# Side-chain changes in a minibinder against a Chloroflexota CBS domain protein

A protein surface that mixes acidic, basic and nonpolar side chains poses a difficult chemical problem: a binder must cover the nonpolar groups without leaving buried polar groups unpaired. The site considered here, on a CBS domain-containing protein from Chloroflexota, was of this kind, comprising a helix and the adjoining strand and loops.

Target sequence: MEVLMNYHLTAQEIMQTEIASISGNASVREAVLAMRYNGTRSLLVFLSDDTKTYGIISYTDVVHKVLAEGKDASQVLVRSIATIPAHTILADTTIQYIAQVFREHNIGHAPVLDEKHRVIGVVSMTDLITEGISEPE

Starting 93-residue minibinder: SLSPEEQEALEKAKQIVEDAMRRMRETDDPEEMKRIFREALRKIEKLIDEFRKKHGPPSLELGKEVWQQIKKARNFLDELLEEQAREEERRRR

All structures and effects on binding were computed rather than measured, and the predictions may be mistaken.

The starting binder met the target through its second and third helices. Helix 2 lay against target Arg29, Glu30, Leu33 and Tyr37, while helix 3 reached from target Glu18 and Ser21 across to Glu30, Tyr37 and Asn38. Each candidate was made from, and compared with, the best design so far, termed the incumbent.

## Helices 2 and 3 and the region around target Asn38

The first candidate changed binder glutamate 50 to aspartate, in helix 2, and scored about level with the incumbent. Neither side chain made a lasting target contact, and the shorter one preserved the charge. The change was not kept.

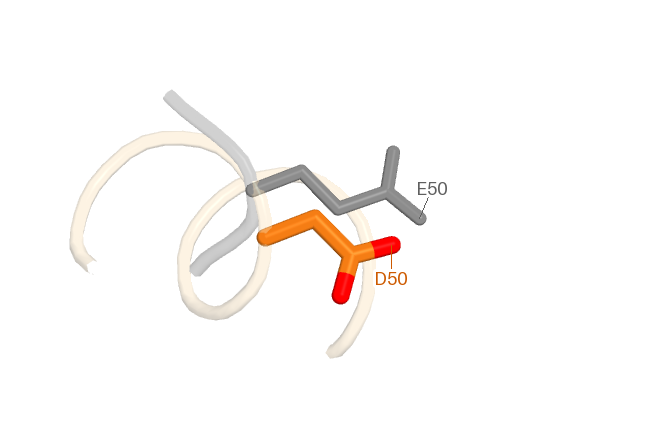
Glutamate 50 to aspartate, with no target residue near enough to draw; close-ups show the old side chain in gray, the new in orange and target residues in blue. The close-ups each come from a single predicted structure, whose polar contacts are dashed; a bond that most other predictions lack is treated as absent in the text.

Changing histidine 55 to glutamine in helix 2 and tryptophan 67 to serine in helix 3 was predicted to strengthen binding. Position 55 had no stable contact in either form. Binder Trp67 had rested against target Ile22, Ala34, Tyr37 and Asn38, whereas Ser67 hydrogen-bonded to Asn38. A small hydroxyl may have suited this partly polar patch better than a bulky indole, although neither change was tested alone. Both were carried forward.

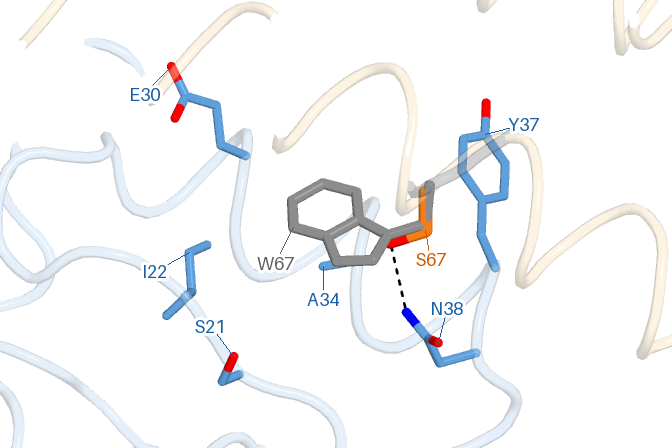
Tryptophan 67 to serine, with target Ser21, Ile22, Glu30, Ala34, Tyr37 and Asn38.

Changing glutamate 79 to lysine, in helix 3, left the modelled interaction essentially unaltered. Neither residue engaged the target consistently, which probably explained why a charge reversal was tolerated. The incumbent stood.

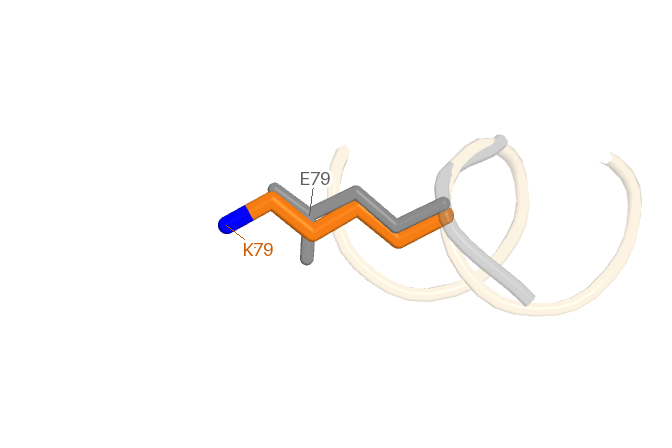
Glutamate 79 to lysine, with no target residue near enough to draw.

A candidate combining lysine 64 to glutamate with glutamate 82 to arginine, both in helix 3, scored far below the incumbent and was discarded. Binder Lys64 had formed a salt bridge with target Glu18 and leaned on Asn38, while binder Glu82 only grazed target Ser48. The candidate could not be placed reliably on the target. Repulsion between the new Glu64 and target Glu18 was a plausible cause, but a contribution from binder Arg82 could not be excluded.

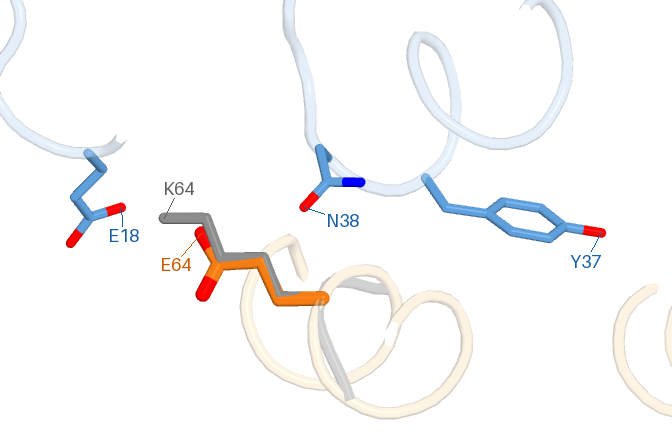
Lysine 64 to glutamate, overlaid on the incumbent's pose, with target Glu18, Tyr37 and Asn38.

## The target helix and its neighbouring strand

Changing isoleucine 48 to methionine, in helix 2, was expected neither to help nor to hurt. Both side chains lay against target Tyr37, suggesting that the ring accepted a branched or a flexible nonpolar partner equally well. The incumbent was retained.

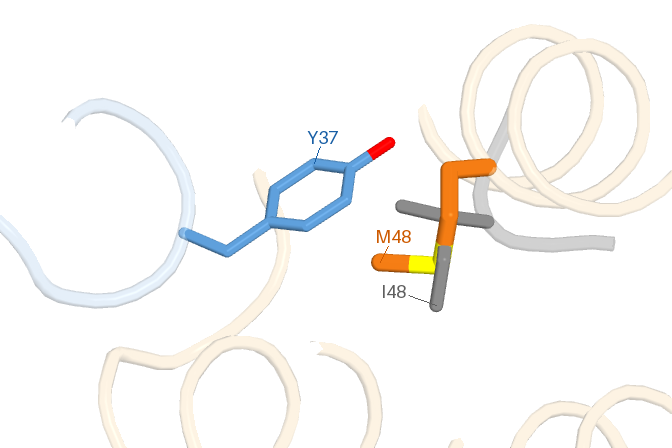
Isoleucine 48 to methionine, beside target Tyr37.

With lysine 71 changed to glutamate in helix 3, the modelled interaction became much weaker. Binder Lys71 had hydrogen-bonded to Ser21 on the target strand, and no dependable binding arrangement emerged for the candidate. A carboxylate may have been unwelcome near a target surface that already carried Glu18 and Glu30, although this comparison could not separate the added negative charge from the lost bond. Lys71 stayed.

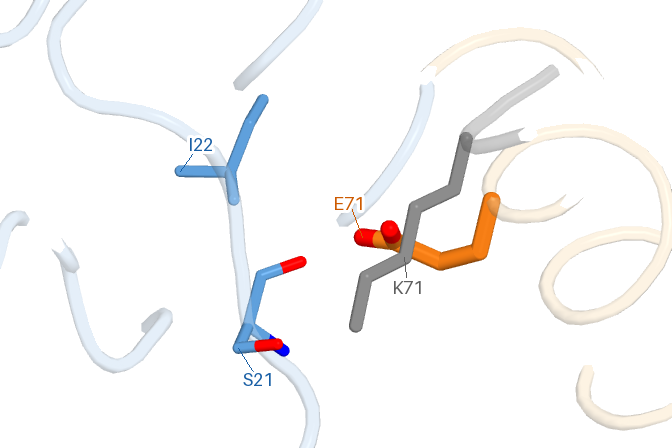
Lysine 71 to glutamate, with target Ser21 and Ile22.

Changing leucine 41 to methionine in helix 2 and glycine 63 to proline in helix 3 was predicted to weaken binding greatly. In the incumbent, binder Leu41 sat against target Leu33, and binder Gly63 just brushed target Tyr37. The candidate's position on the target was uncertain. Proline lacks a backbone amide hydrogen and may have distorted helix 3 beside Lys64, but its effect was not separated from that of the methionine. Neither change was kept.

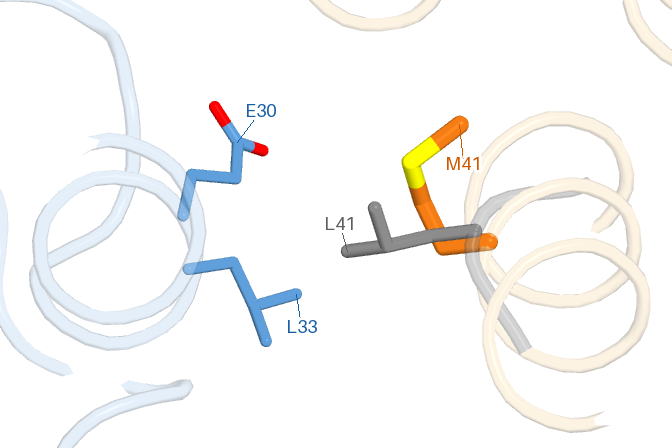
Leucine 41 to methionine, overlaid on the incumbent's pose, with target Glu30 and Leu33.

A candidate combining isoleucine 48 to methionine with arginine 52 to glutamate, both in helix 2, scored above the incumbent. Binder Met48 maintained the contact with target Tyr37. Binder Arg52 had lacked a regular partner, whereas Glu52 formed a salt bridge with target Arg36. Because the methionine alone had been neutral, the gain most likely came from replacing a like charge near Arg36 with an opposite one. Both changes entered the incumbent.

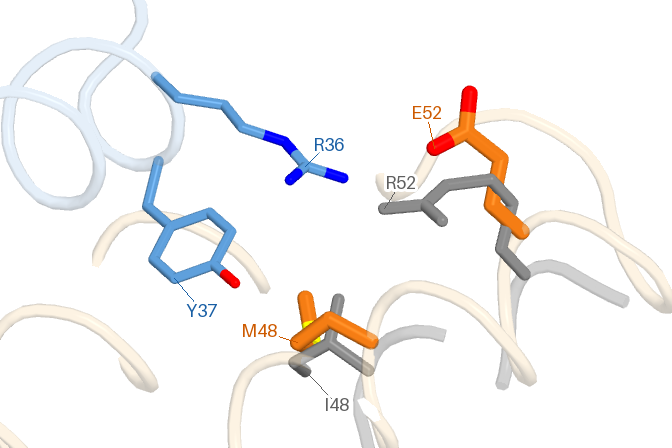
Isoleucine 48 to methionine and arginine 52 to glutamate, with target Arg36 and Tyr37.

## The binder's C-terminus and the contact face of helix 2

Changing arginine 90 to alanine, near the end of helix 3, made no appreciable difference to predicted binding. Neither residue held a contact with the target, so the long basic side chain appeared dispensable for the interaction. The change was not adopted.

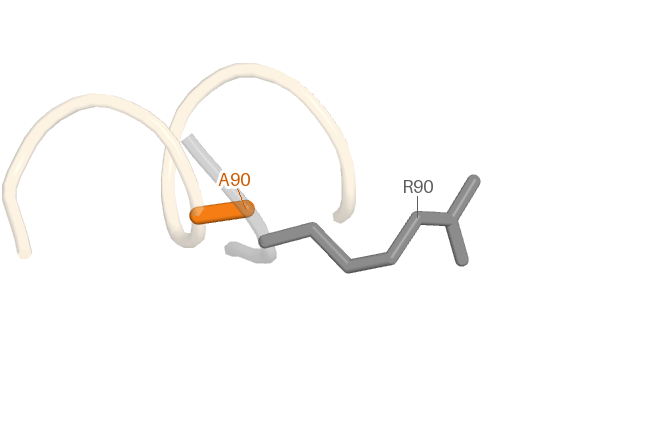
Arginine 90 to alanine, with no target residue near enough to draw.

Changing phenylalanine 37 to asparagine, in helix 2, was expected to hurt binding severely. The ring of binder Phe37 had lain against target Glu30, whose methylene groups offer nonpolar surface despite the terminal charge. With asparagine, the binder had no well-defined placement. The smaller, polar amide probably could not reproduce the ring's fit, and Phe37 was retained.

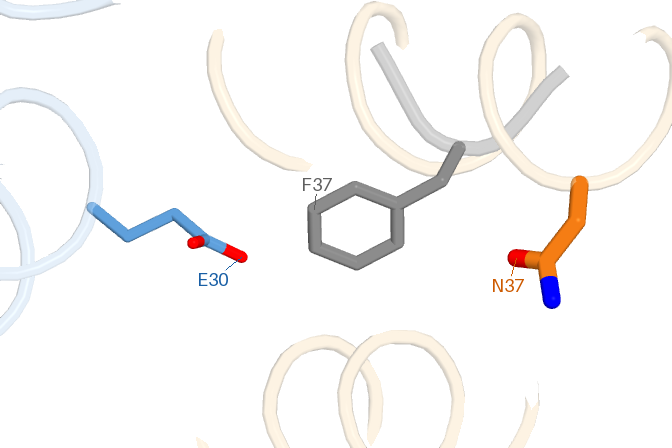
Phenylalanine 37 to asparagine, overlaid on the incumbent's pose, with target Glu30.

When glutamate 45 was changed to phenylalanine and aspartate 49 to glutamine, both in helix 2, the modelled interaction became far weaker. Binder Phe45 still met target Leu33, as Glu45 had, but the salt bridge to target Arg29 was gone. Binder Gln49 likewise lost the bridge from Asp49 to target Arg36. Nonpolar contact apparently could not compensate for the missing charge pairs, though the share of each change was unknown. The candidate was dropped.

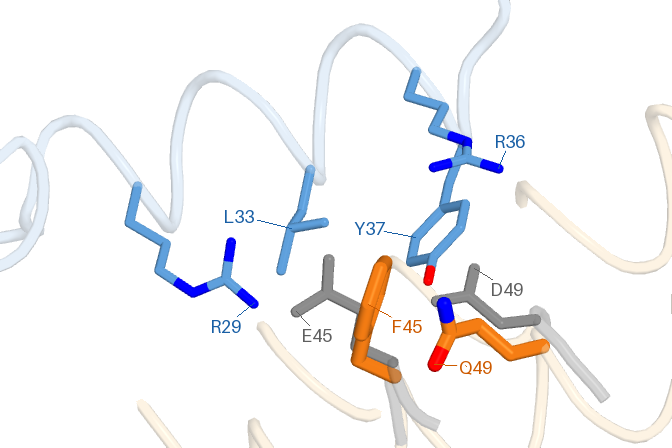
Glutamate 45 to phenylalanine and aspartate 49 to glutamine, with target Arg29, Leu33, Arg36 and Tyr37.

A candidate carrying aspartate 49 to glycine in helix 2 and leucine 60 to valine in helix 3 scored below the incumbent and was set aside. Glycine removed the salt bridge from position 49 to target Arg36. Binder Leu60 had rested on target Asn38, whereas the shorter Val60 only skimmed target Tyr37. Either loss could have mattered, as could the lower helix propensity of both new residues.

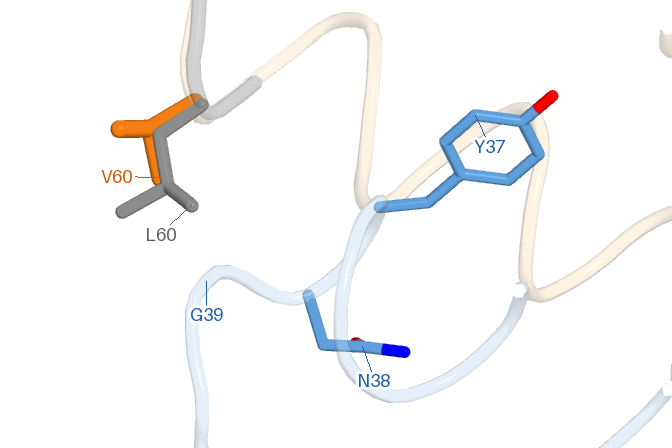
Leucine 60 to valine, with target Tyr37, Asn38 and Gly39.

## Target Arg29, Glu30 and the adjoining strand

Changing phenylalanine 37 to tryptophan in helix 2 and aspartate 78 to tyrosine in helix 3 was predicted to weaken binding sharply. Binder Phe37 had covered part of target Glu30, and binder Asp78 had made only glancing contact with target Ser23 and Asn25. The candidate yielded no trustworthy bound arrangement. Both replacements were larger, so crowding at either position was possible. Neither was carried forward.

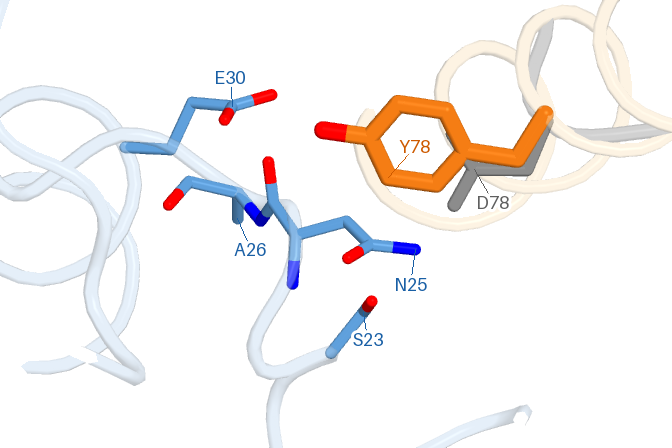
Aspartate 78 to tyrosine, overlaid on the incumbent's pose, with target Ser23, Asn25, Ala26 and Glu30.

The candidate changing glutamate 45 to aspartate, in helix 2, scored far below the incumbent. Binder Glu45 had paired with target Arg29 while lying along Leu33, and the aspartate form could not be positioned with confidence. Since the charge was preserved, the result pointed to reach and shape: a side chain shorter by one methylene may have been unable to serve both partners. Glu45 was kept.

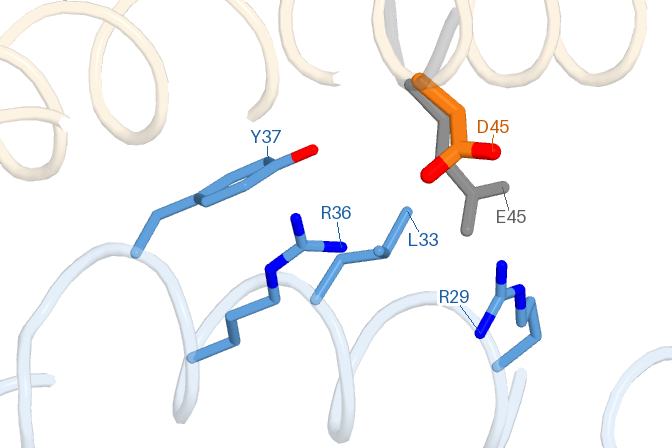
Glutamate 45 to aspartate, overlaid on the incumbent's pose, with target Arg29, Leu33, Arg36 and Tyr37.

Changing glutamate 45 to leucine in helix 2 and lysine 64 to leucine in helix 3 was expected to hurt greatly. The original residues had formed salt bridges with target Arg29 and Glu18, respectively, which leucine cannot do, and the candidate's binding mode was unresolved. This agreed with a need for suitably placed charges at these positions, without showing which mattered more. The incumbent remained.

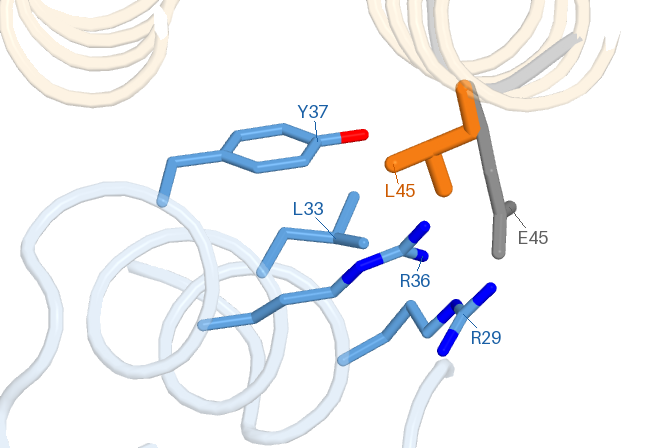
Glutamate 45 to leucine, overlaid on the incumbent's pose, with target Arg29, Leu33, Arg36 and Tyr37.

With arginine 42 changed to aspartate in helix 2, the modelled interaction became stronger. Binder Arg42 had made no persistent contact, whereas Asp42 joined Glu45 in pairing with target Arg29. Neighbouring binder Leu41 also gained a contact with that arginine. As at position 52, an acid had replaced a base near a target arginine, probably turning repulsion into attraction. This candidate became the incumbent.

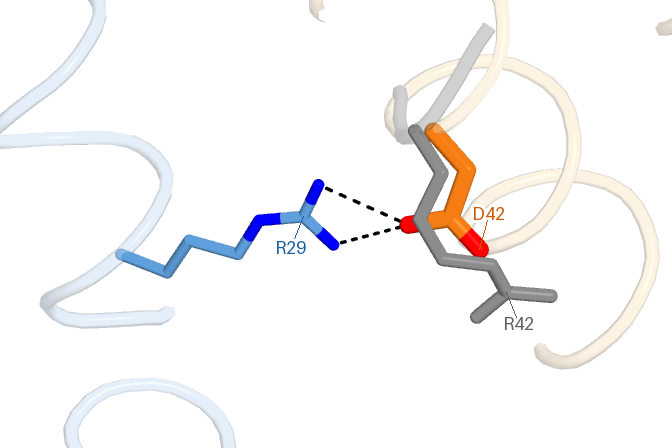
Arginine 42 to aspartate, beside target Arg29.

A candidate combining lysine 71 to serine with asparagine 75 to phenylalanine, both in helix 3, scored about the same as the incumbent and was not adopted. Binder Ser71 lost the hydrogen bond to target Ser21, and position 75 had no lasting contact either way. Unless the phenylalanine compensated indirectly, that bond was dispensable, and the earlier penalty for Glu71 more likely reflected its negative charge.

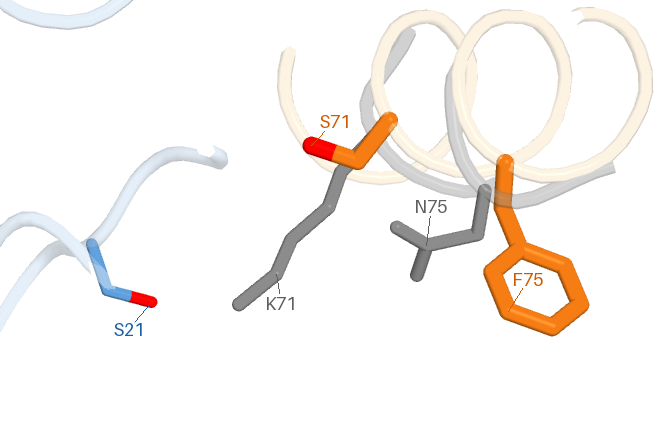
Lysine 71 to serine and asparagine 75 to phenylalanine, with target Ser21.

## The interface as a whole

The best design carried five changes: arginine 42 to aspartate, isoleucine 48 to methionine, arginine 52 to glutamate, histidine 55 to glutamine and tryptophan 67 to serine. It scored far above the starting design, and its interface was predicted with confidence.

Final sequence: SLSPEEQEALEKAKQIVEDAMRRMRETDDPEEMKRIFREALDKIEKLMDEFEKKQGPPSLELGKEVSQQIKKARNFLDELLEEQAREEERRRR

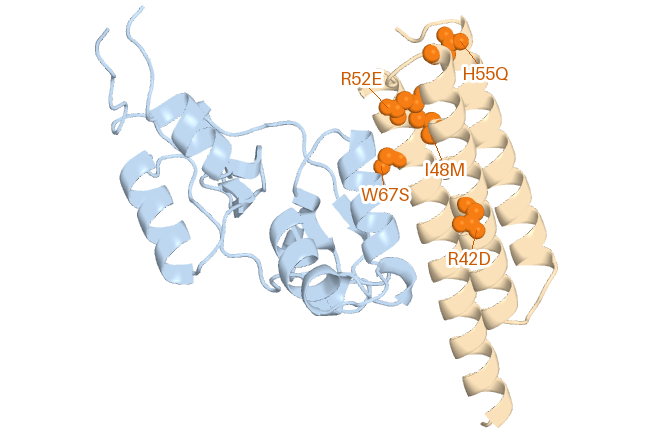
The final complex, with the target in pale blue, the binder in pale orange and side chains differing from the start as orange spheres.

The predictions favored an acidic face on binder helix 2, with Asp42 and Glu45 meeting target Arg29, and Asp49 and Glu52 meeting target Arg36. On helix 3, binder Lys64 and Arg74 supplied the complementary charges for target Glu18 and Glu30, although Arg74 was never varied.

Nonpolar contacts accompanied these charge pairs. Binder Phe37 and Leu41 lay against target Glu30, binder Leu60 met target Asn38, and binder Met48, Val66 and Ile70 gathered around target Tyr37. Isoleucine served about as well as methionine at position 48. At binder position 67, the favored design had a small hydrogen-bonding residue facing target Asn38.

The predictions most clearly disfavored shortening binder Glu45, replacing Phe37 with a small polar residue, and placing glutamate at position 71. Paired changes also argued, less directly, against removing the charges at binder positions 49 and 64, adding bulk at 37 or 78, and putting proline into helix 3. Overall, they favored opposite charges within reach of the target's charged side chains, with the nonpolar contacts around target Glu30 and Tyr37 largely preserved.